# Changing a nanobody against an ABM domain protein

Our target is an ABM domain-containing protein from Gammaproteobacteria. The site combines helices, strands and loops, and the binder is a 126-residue nanobody.

Target sequence: MGKESIQLVVDFDIHELDTFLSVAQACSDYVASNEAGTLNYDWYIAPDKKSGKLLETYENQQALETHLLGPVFTEIGPQFKKSIRWQAFQSFGELPPLFHELLGAIPNENWPTAAIKLRG

Starting nanobody: QVQLVESGGGLVQAGGSLRLSCAVSGRTFSDYDFGWFRQAPGKEREFVAGIYANGGNTYVADSAKGRFTISRDNAKNSVYLQMDSLKPEDTALYYCAAYDSRSAFYVNLPPNYDYWGQGTQVTVSS

In silico complex, binder last:
């Protein structure tokens, strides 16, 4: 399993703001309370409130796998319904095989290896 | 809106094969992820196999791995489940289901699915 941090930037469109905010808050509350290895999990929305970005940082592959198998995806995420539409994500760091098994149709651009790192 | 109609179920002896079909109408077929689920009497609906819109990647439940194959045909707007080496425990009502591939992630989670067929019965005699 990789030992380097993994970063994700997830793009989405917002179709029903109130539902999106409620479910996104529930996801964040769960992560804050239960996922010590999720170092960043911040939702940003554009000024017109019709699109957004989710910025995620995991301390390693195991932290990302914990998130992928946890309630955010298995219980809370389905509550988004049609309030958002996922557009794409970019990922930085080596993704675990489980990632590709579980996340199918959303376009993904992976940058697995840093050429130059500030600390290491 | 999307409509799903399953066919191909029936009675088969253990060890036999069946091919289930799911005809899809209403919206652009290529935008959807599809799943086959099954429900035996008194049990909760369980995931059998799923197929993603992007690239046609598949995910098959452990109980069906090596025996069942899911496929899709964009030209015929149809999804298929080839079931080989059938066992009595495969007896169930089999459902085809769909969701917009950009609205959810995991093909194996029933709450992600917006559209469900009425089901086709598969009965495997011992």
């Amino acid at each position: 399993m990789g030992k380097e941090s993994i970063q994700l930037v997830v793009d989405f469109d917002i179709h029903e703001l109130d539902t999106f905010l409620s479910v996104a808050q529930a996801c964040s509350d769960y992560v804050a309370s239960n996922e010590a290895g999720t170092l960043n999990y911040d939702w940003y929305i554009a000024p017109d409130k019709k699109s957004g970005k989710l910025l995620e940082t995991y301390e390693n592959q195991q932290a990302l796998e914990t998130h992928l198998l946890g309630p955010v995806f298995t219980e809370i995420g389905p509550q988004f319904k049609k309030s958002i539409r996922w557009q794409a994500f970019q990922s930085f760091g080596e993704l675990p095989p489980l990632f590709h098994e579980l996340l199918g149709a959303i376009p993904n651009e992976n940058w697995p290896t840093a050429a130059i790192k500030l600390r290491g | 809106q999307v409509q799903l109609v399953e066919s191909g179920g029936g009675l088969v002896q253990a060890g036999g094969s069946l091919r289930l079909s799911c005809a899809v109408s209403g919206r652009t077929f290529s935008d959807y992820d599809f799943g086959w689920f099954r429900q035996a009497p008194g049990k909760e609906r369980e995931f059998v196999a799923g197929i993603y819109a992007n690239g046609g990647n598949t995910y098959v439940a452990d109980s069906a791995k090596g025996r069942f194959t899911i496929s899709r045909d964009n030209a015929k707007n149809s999804v298929y489940l080839q079931m080989d080496s059938l066992k009595p425990e495969d007896t169930a009502l089999y459902y085809c289901a769909a969701y917009d591939s950009r609205s959810a992630f995991y093909v194996n989670l029933p709450p992600n699915y917006d559209y469900w067929g009425q089901g086709t019965q598969v009965t495997v005699s011992s």

Numbering runs sequentially along each chain, without an antibody scheme. Every structure and binding change here comes from a model's prediction, not a measurement.

At the start, the binder's CDR2 meets target L102, G104 and A105, while CDR3 reaches from target L68 to Q87 and also touches L102, L103 and I106. We compare each mutant with the baseline, the best design so far.

## R102Q and L109V

With R102Q and L109V in place, the binder is predicted to bind better. In CDR3, R102 puts a positive charge beside target R85. Glutamine hydrogen-bonds to R85 instead, keeping the bonds to target W86 and Q87, so relieved repulsion is a plausible explanation. Valine, like leucine, rests on target T74. Both changes enter the baseline.

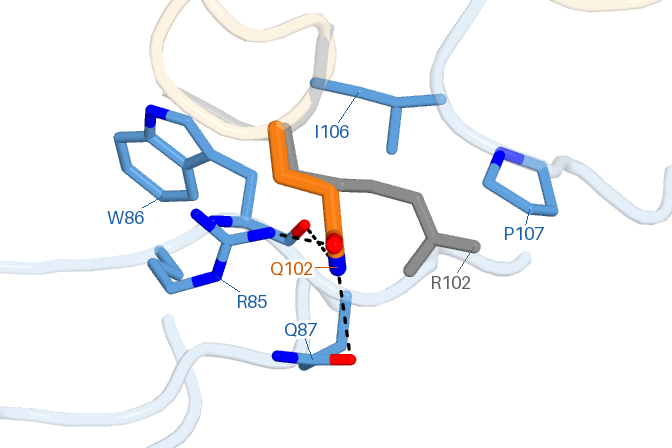
R102Q beside target R85, W86 and Q87, with the old side chain gray, the new one orange and target residues blue. The close-ups each come from a single predicted structure, whose polar contacts are dashed; the text goes by what most predictions agree on, which may be fewer bonds.

## Y59F and Y106R

Here's what Y59F and Y106R do: they leave predicted affinity about the same. In CDR2, phenylalanine gives up tyrosine's contact with target L102. In CDR3, arginine still bonds to target L68's backbone and lies against F73 and L102, perhaps substituting adequately. The baseline stays.

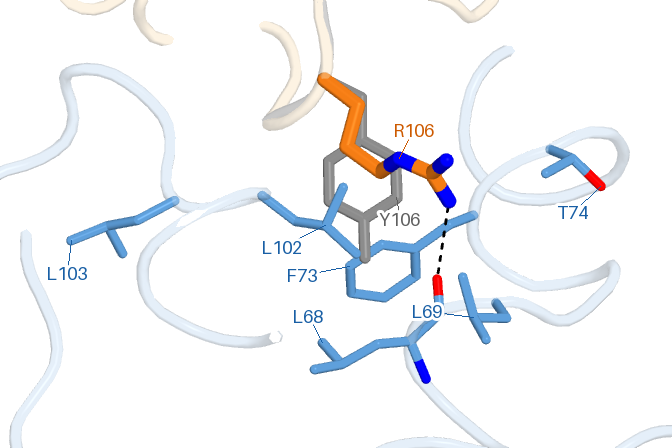
Y106R with target L68, F73, L102 and L103.

## D33I and Q102S

For D33I with Q102S, the computed consequence is a large loss in binding. The short serine keeps a bond to target R85 but misses Q87. Isoleucine in CDR1 makes no lasting contact, and CDR2 rearranges around target A105. Either change could be responsible.

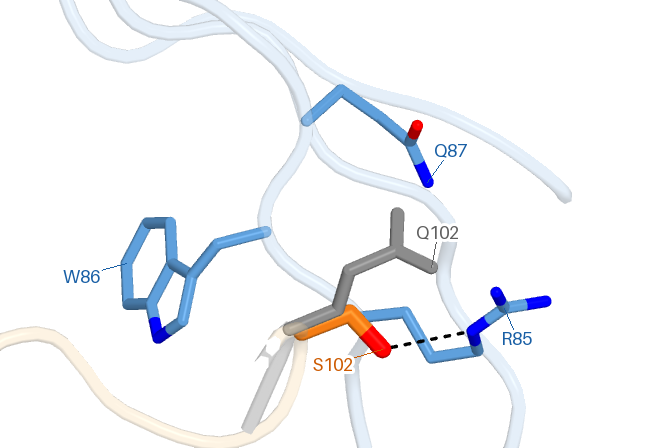
Q102S with target R85, W86 and Q87.

## P111Y and D114Y

P111Y and D114Y appear, in the model, to impair binding severely. Yet these CDR3 tyrosines add contacts: Y111 with target E75, Y114 with target K81 and K82. The contacts don't explain the loss.

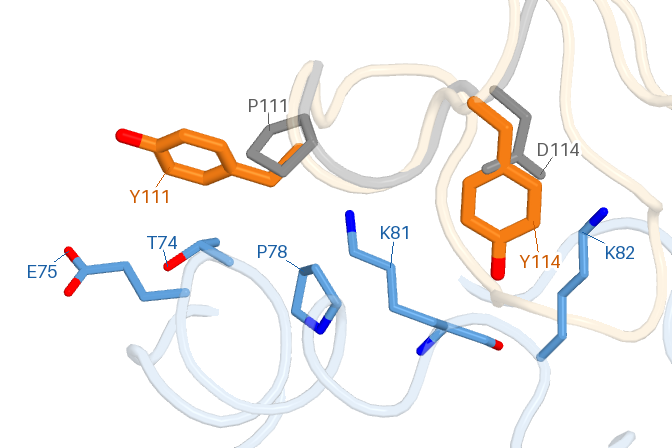
P111Y and D114Y with target E75, P78, K81 and K82.

## D33N and Y99F

The predicted affinity of the D33N, Y99F mutant comes out ahead. Position 33 only grazes target A105 before and after, and CDR3 position 99 has no lasting contact. Removing a charge and a hydroxyl may help indirectly. We carry both forward.

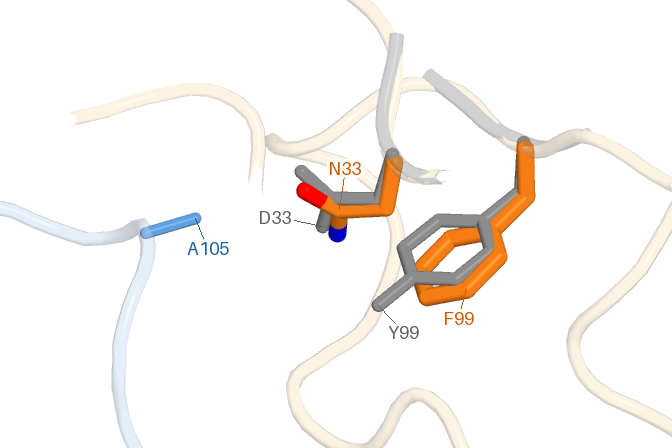
D33N and Y99F with target A105.

## Y59H and S101P

Y59H and S101P leave the binder's modelled hold looser. The smaller histidine loses target L102. Proline settles against target A105, which serine only brushed, but may constrain the CDR3 backbone unhelpfully.

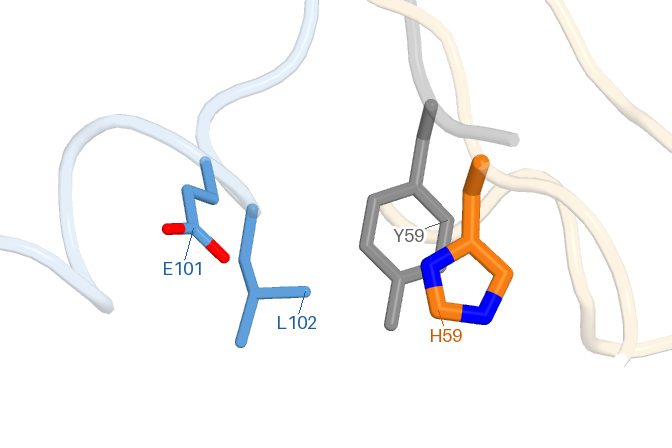
Y59H with target E101 and L102.

## F105N and N112F

With F105N and N112F, the binder is expected to bind far worse. The binder's F105 sits among hydrophobic target residues F73, W86, L103 and I106. Small, polar asparagine loses W86 and I106, a likely cost. Also in CDR3, F112 presses on target P78, which asparagine hardly reaches.

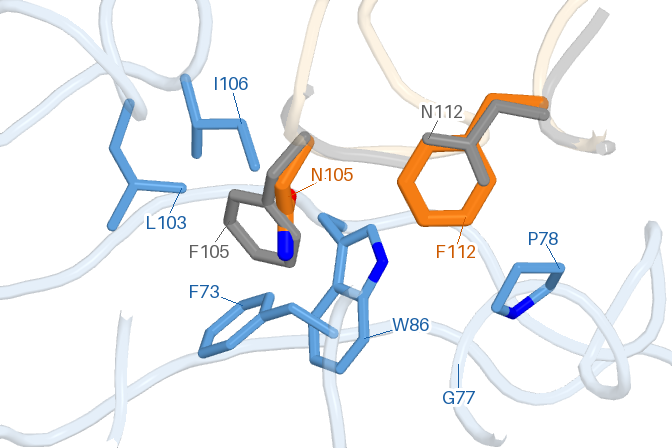
F105N and N112F with target F73, P78, W86, L103 and I106.

## V109L and Y115I

What do V109L and Y115I do? They lower predicted affinity. The restored leucine still meets target T74, while isoleucine, at the end of CDR3, drops a faint contact with target K82. Such small differences offer little explanation.

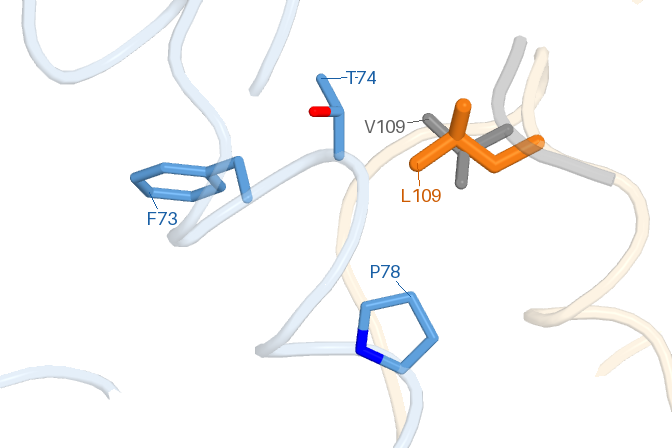
V109L with target F73, T74 and P78.

## D100I and N112W

D100I with N112W brings a large computed loss. The model cannot place this binder reliably, so its contacts are unknown. Isoleucine cannot make the salt bridge that CDR3's D100 forms with target R85, and tryptophan adds considerable bulk.

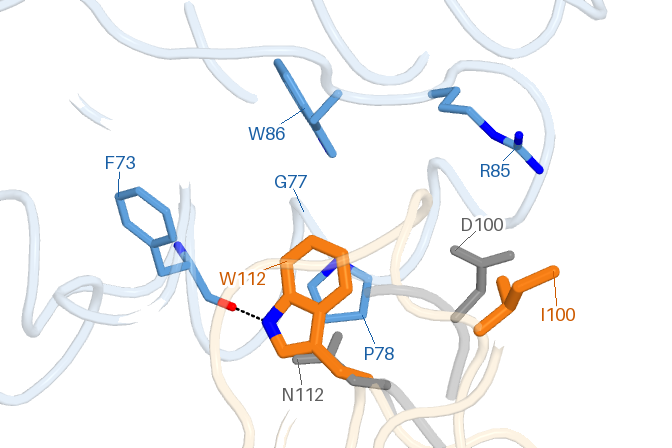
D100I and N112W with target F73, P78, R85 and W86.

## Y59E and Q102L

Y59E and Q102L appear to weaken predicted binding greatly. Leucine keeps the backbone pairing with target W86, but its side chain cannot hydrogen-bond to R85 or Q87. Glutamate scarcely reaches target L102, and the binder's Y52 loses contacts too. Both changes may contribute.

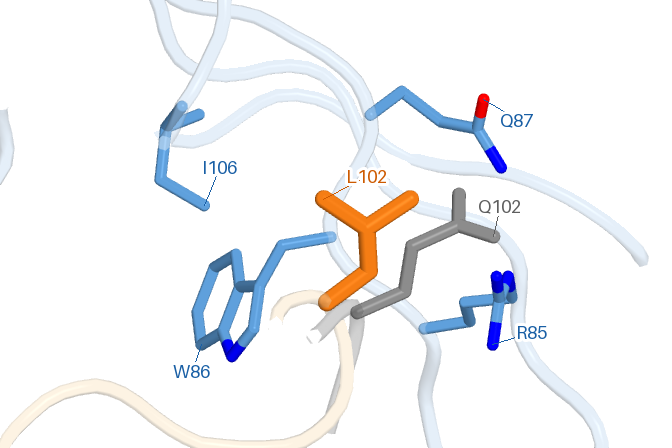
Q102L with target R85, W86 and Q87.

## G56V and N108H

Set against the baseline, G56V with N108H comes out ahead in predicted affinity. Valine in CDR2 has no lasting target contact, and histidine in CDR3 newly brushes target L102. The binder's N57 gains target A105 as its Y52 leaves G104. Perhaps CDR2 sits more favorably. Both changes join the baseline.

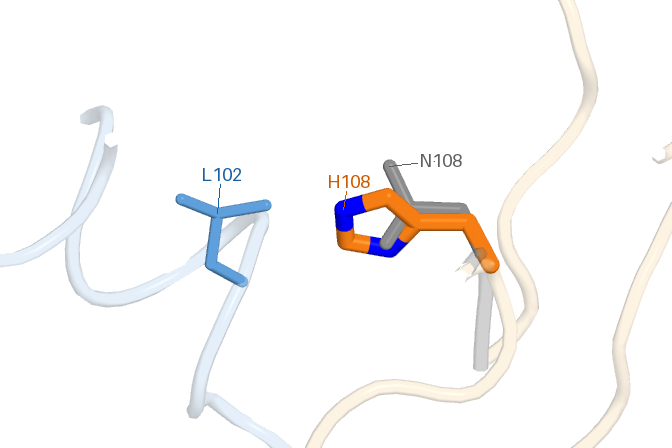
N108H with target L102.

## N57Y and D114S

N57Y and D114S leave the modelled hold much looser. The bulkier tyrosine trades target A105 for H100 and G104, and serine loses light contact with target K81 and K82. The whole binder shifts, possibly to accommodate the ring.

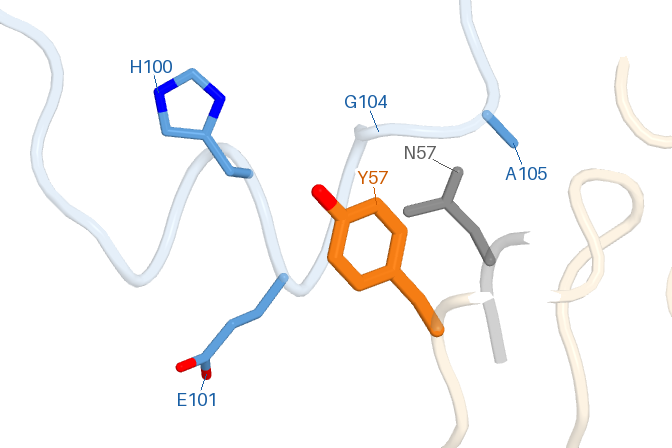
N57Y with target H100, G104 and A105.

## D100N and F105Y

With D100N and F105Y, the binder is predicted to bind worse. Tyrosine keeps phenylalanine's contacts, which now include target F89, but brings a hydroxyl into hydrophobic surroundings. Neutral asparagine loses the salt bridge to target R85, a plausible cost.

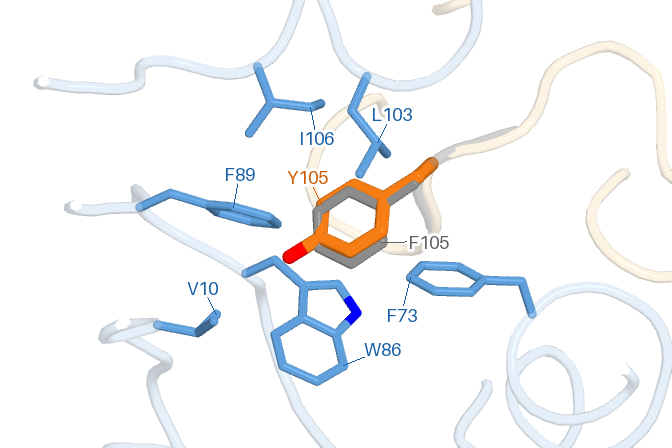
F105Y with target F73, W86, F89, L103 and I106.

## F105I and N112I

Here's what F105I and N112I do: they cut predicted affinity sharply. I105 loses target F73 and F89, suggesting that hydrophobicity without a ring's reach falls short. I112 leans on target P78, while the binder's P111 loses that contact.

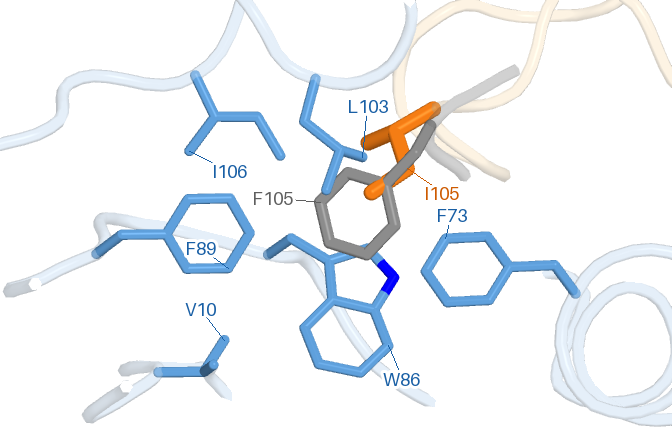
F105I with target F73, W86, F89, L103 and I106.

## N57Y and F105T

The computed consequence of N57Y with F105T is a large loss. Threonine retains target F73 and L103 but leaves W86, F89 and I106, probably underfilling the pocket. Y57 again abandons target A105 for G104.

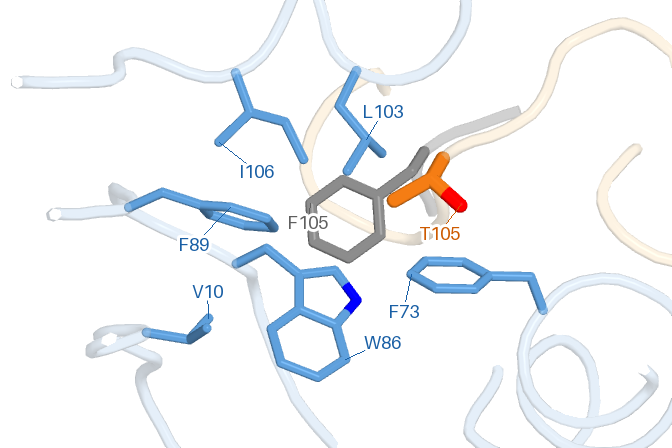
F105T with target F73, W86, F89, L103 and I106.

## F105Y and N112G

F105Y and N112G appear to impair modelled binding badly. This time tyrosine loses target F89 and I106, and the binder's Q102 loses its bond to target Q87. Glycine, like asparagine, only skims target P78, but may loosen CDR3.

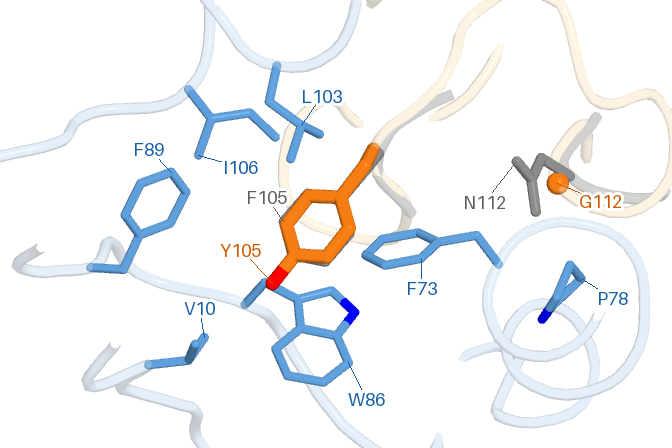
F105Y and N112G with target F73, P78, W86, F89 and I106.

## Y59M and Y106V

In predicted affinity, the Y59M, Y106V mutant comes out behind. Methionine keeps target L102 but loses E101, which Y59 touches in this baseline. Valine seems too short: the bond to target L68 disappears, and contacts with F73, L102 and L103 fade. New CDR2 contacts with target G104 apparently don't compensate.

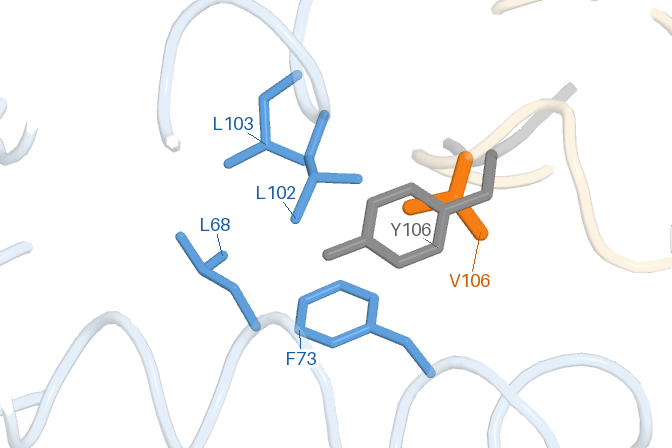
Y106V with target L68, F73, L102 and L103.

## Y59F and N112R

Y59F and N112R leave the predicted hold far looser, with no reliable placement from which to read contacts. Y59F was tolerated earlier, in a different background, so suspicion falls on the long, charged arginine replacing an asparagine near target P78.

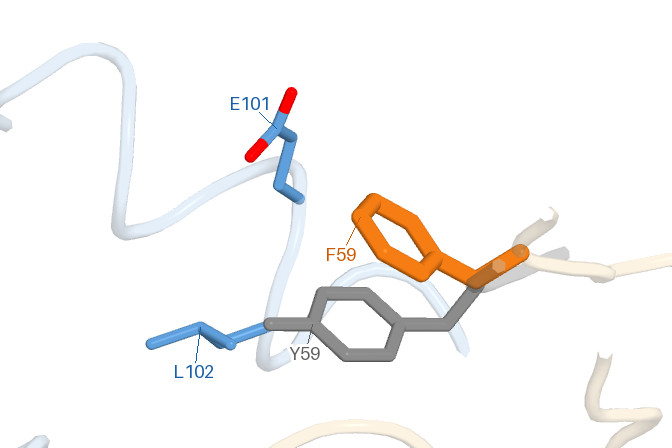
Y59F with target E101 and L102.

## D33N, G56V, Y99F, R102Q, N108H and L109V together

The best design carries these six changes. It is predicted to bind far better than the start, and the model is confident in its interface.

Final nanobody: QVQLVESGGGLVQAGGSLRLSCAVSGRTFSDYNFGWFRQAPGKEREFVAGIYANGVNTYVADSAKGRFTISRDNAKNSVYLQMDSLKPEDTALYYCAAFDSQSAFYVHVPPNYDYWGQGTQVTVSS

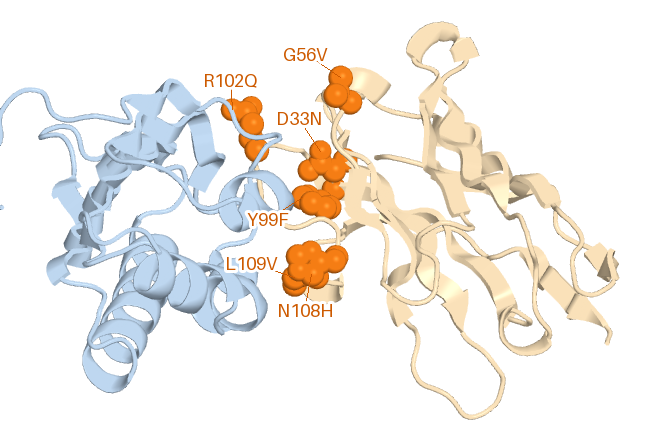
The final complex, with the target pale blue, the binder pale orange and changed side chains as orange spheres.

So what does this target want? Changes always come in pairs here, so single-position lessons are inferences.

The predictions favor a CDR3 that serves both a hydrophobic pocket and a polar strand. Phenylalanine at binder position 105 fills the space among target F73, W86, F89, L103 and I106, and every mutant replacing it falls behind. At binder 106, they favor a side chain long enough to bond to target L68's backbone, such as tyrosine or perhaps arginine. Facing target R85, they favor a negative aspartate at binder 100 and a neutral glutamine at 102, which also bonds to target W86 and Q87.

Around that core, the favored binder rests V109 and P111 on target T74 and P78, Y52 and N57 on target A105, and Y59 on target E101 and L102.

The predictions argue against tyrosine at binder 57, against positive, short or nonpolar side chains at 102, and against replacing N112: although it hardly touches the target, every mutant changing it fares far worse. Extra bulk near target P78 brings no predicted gain, even when it adds contacts.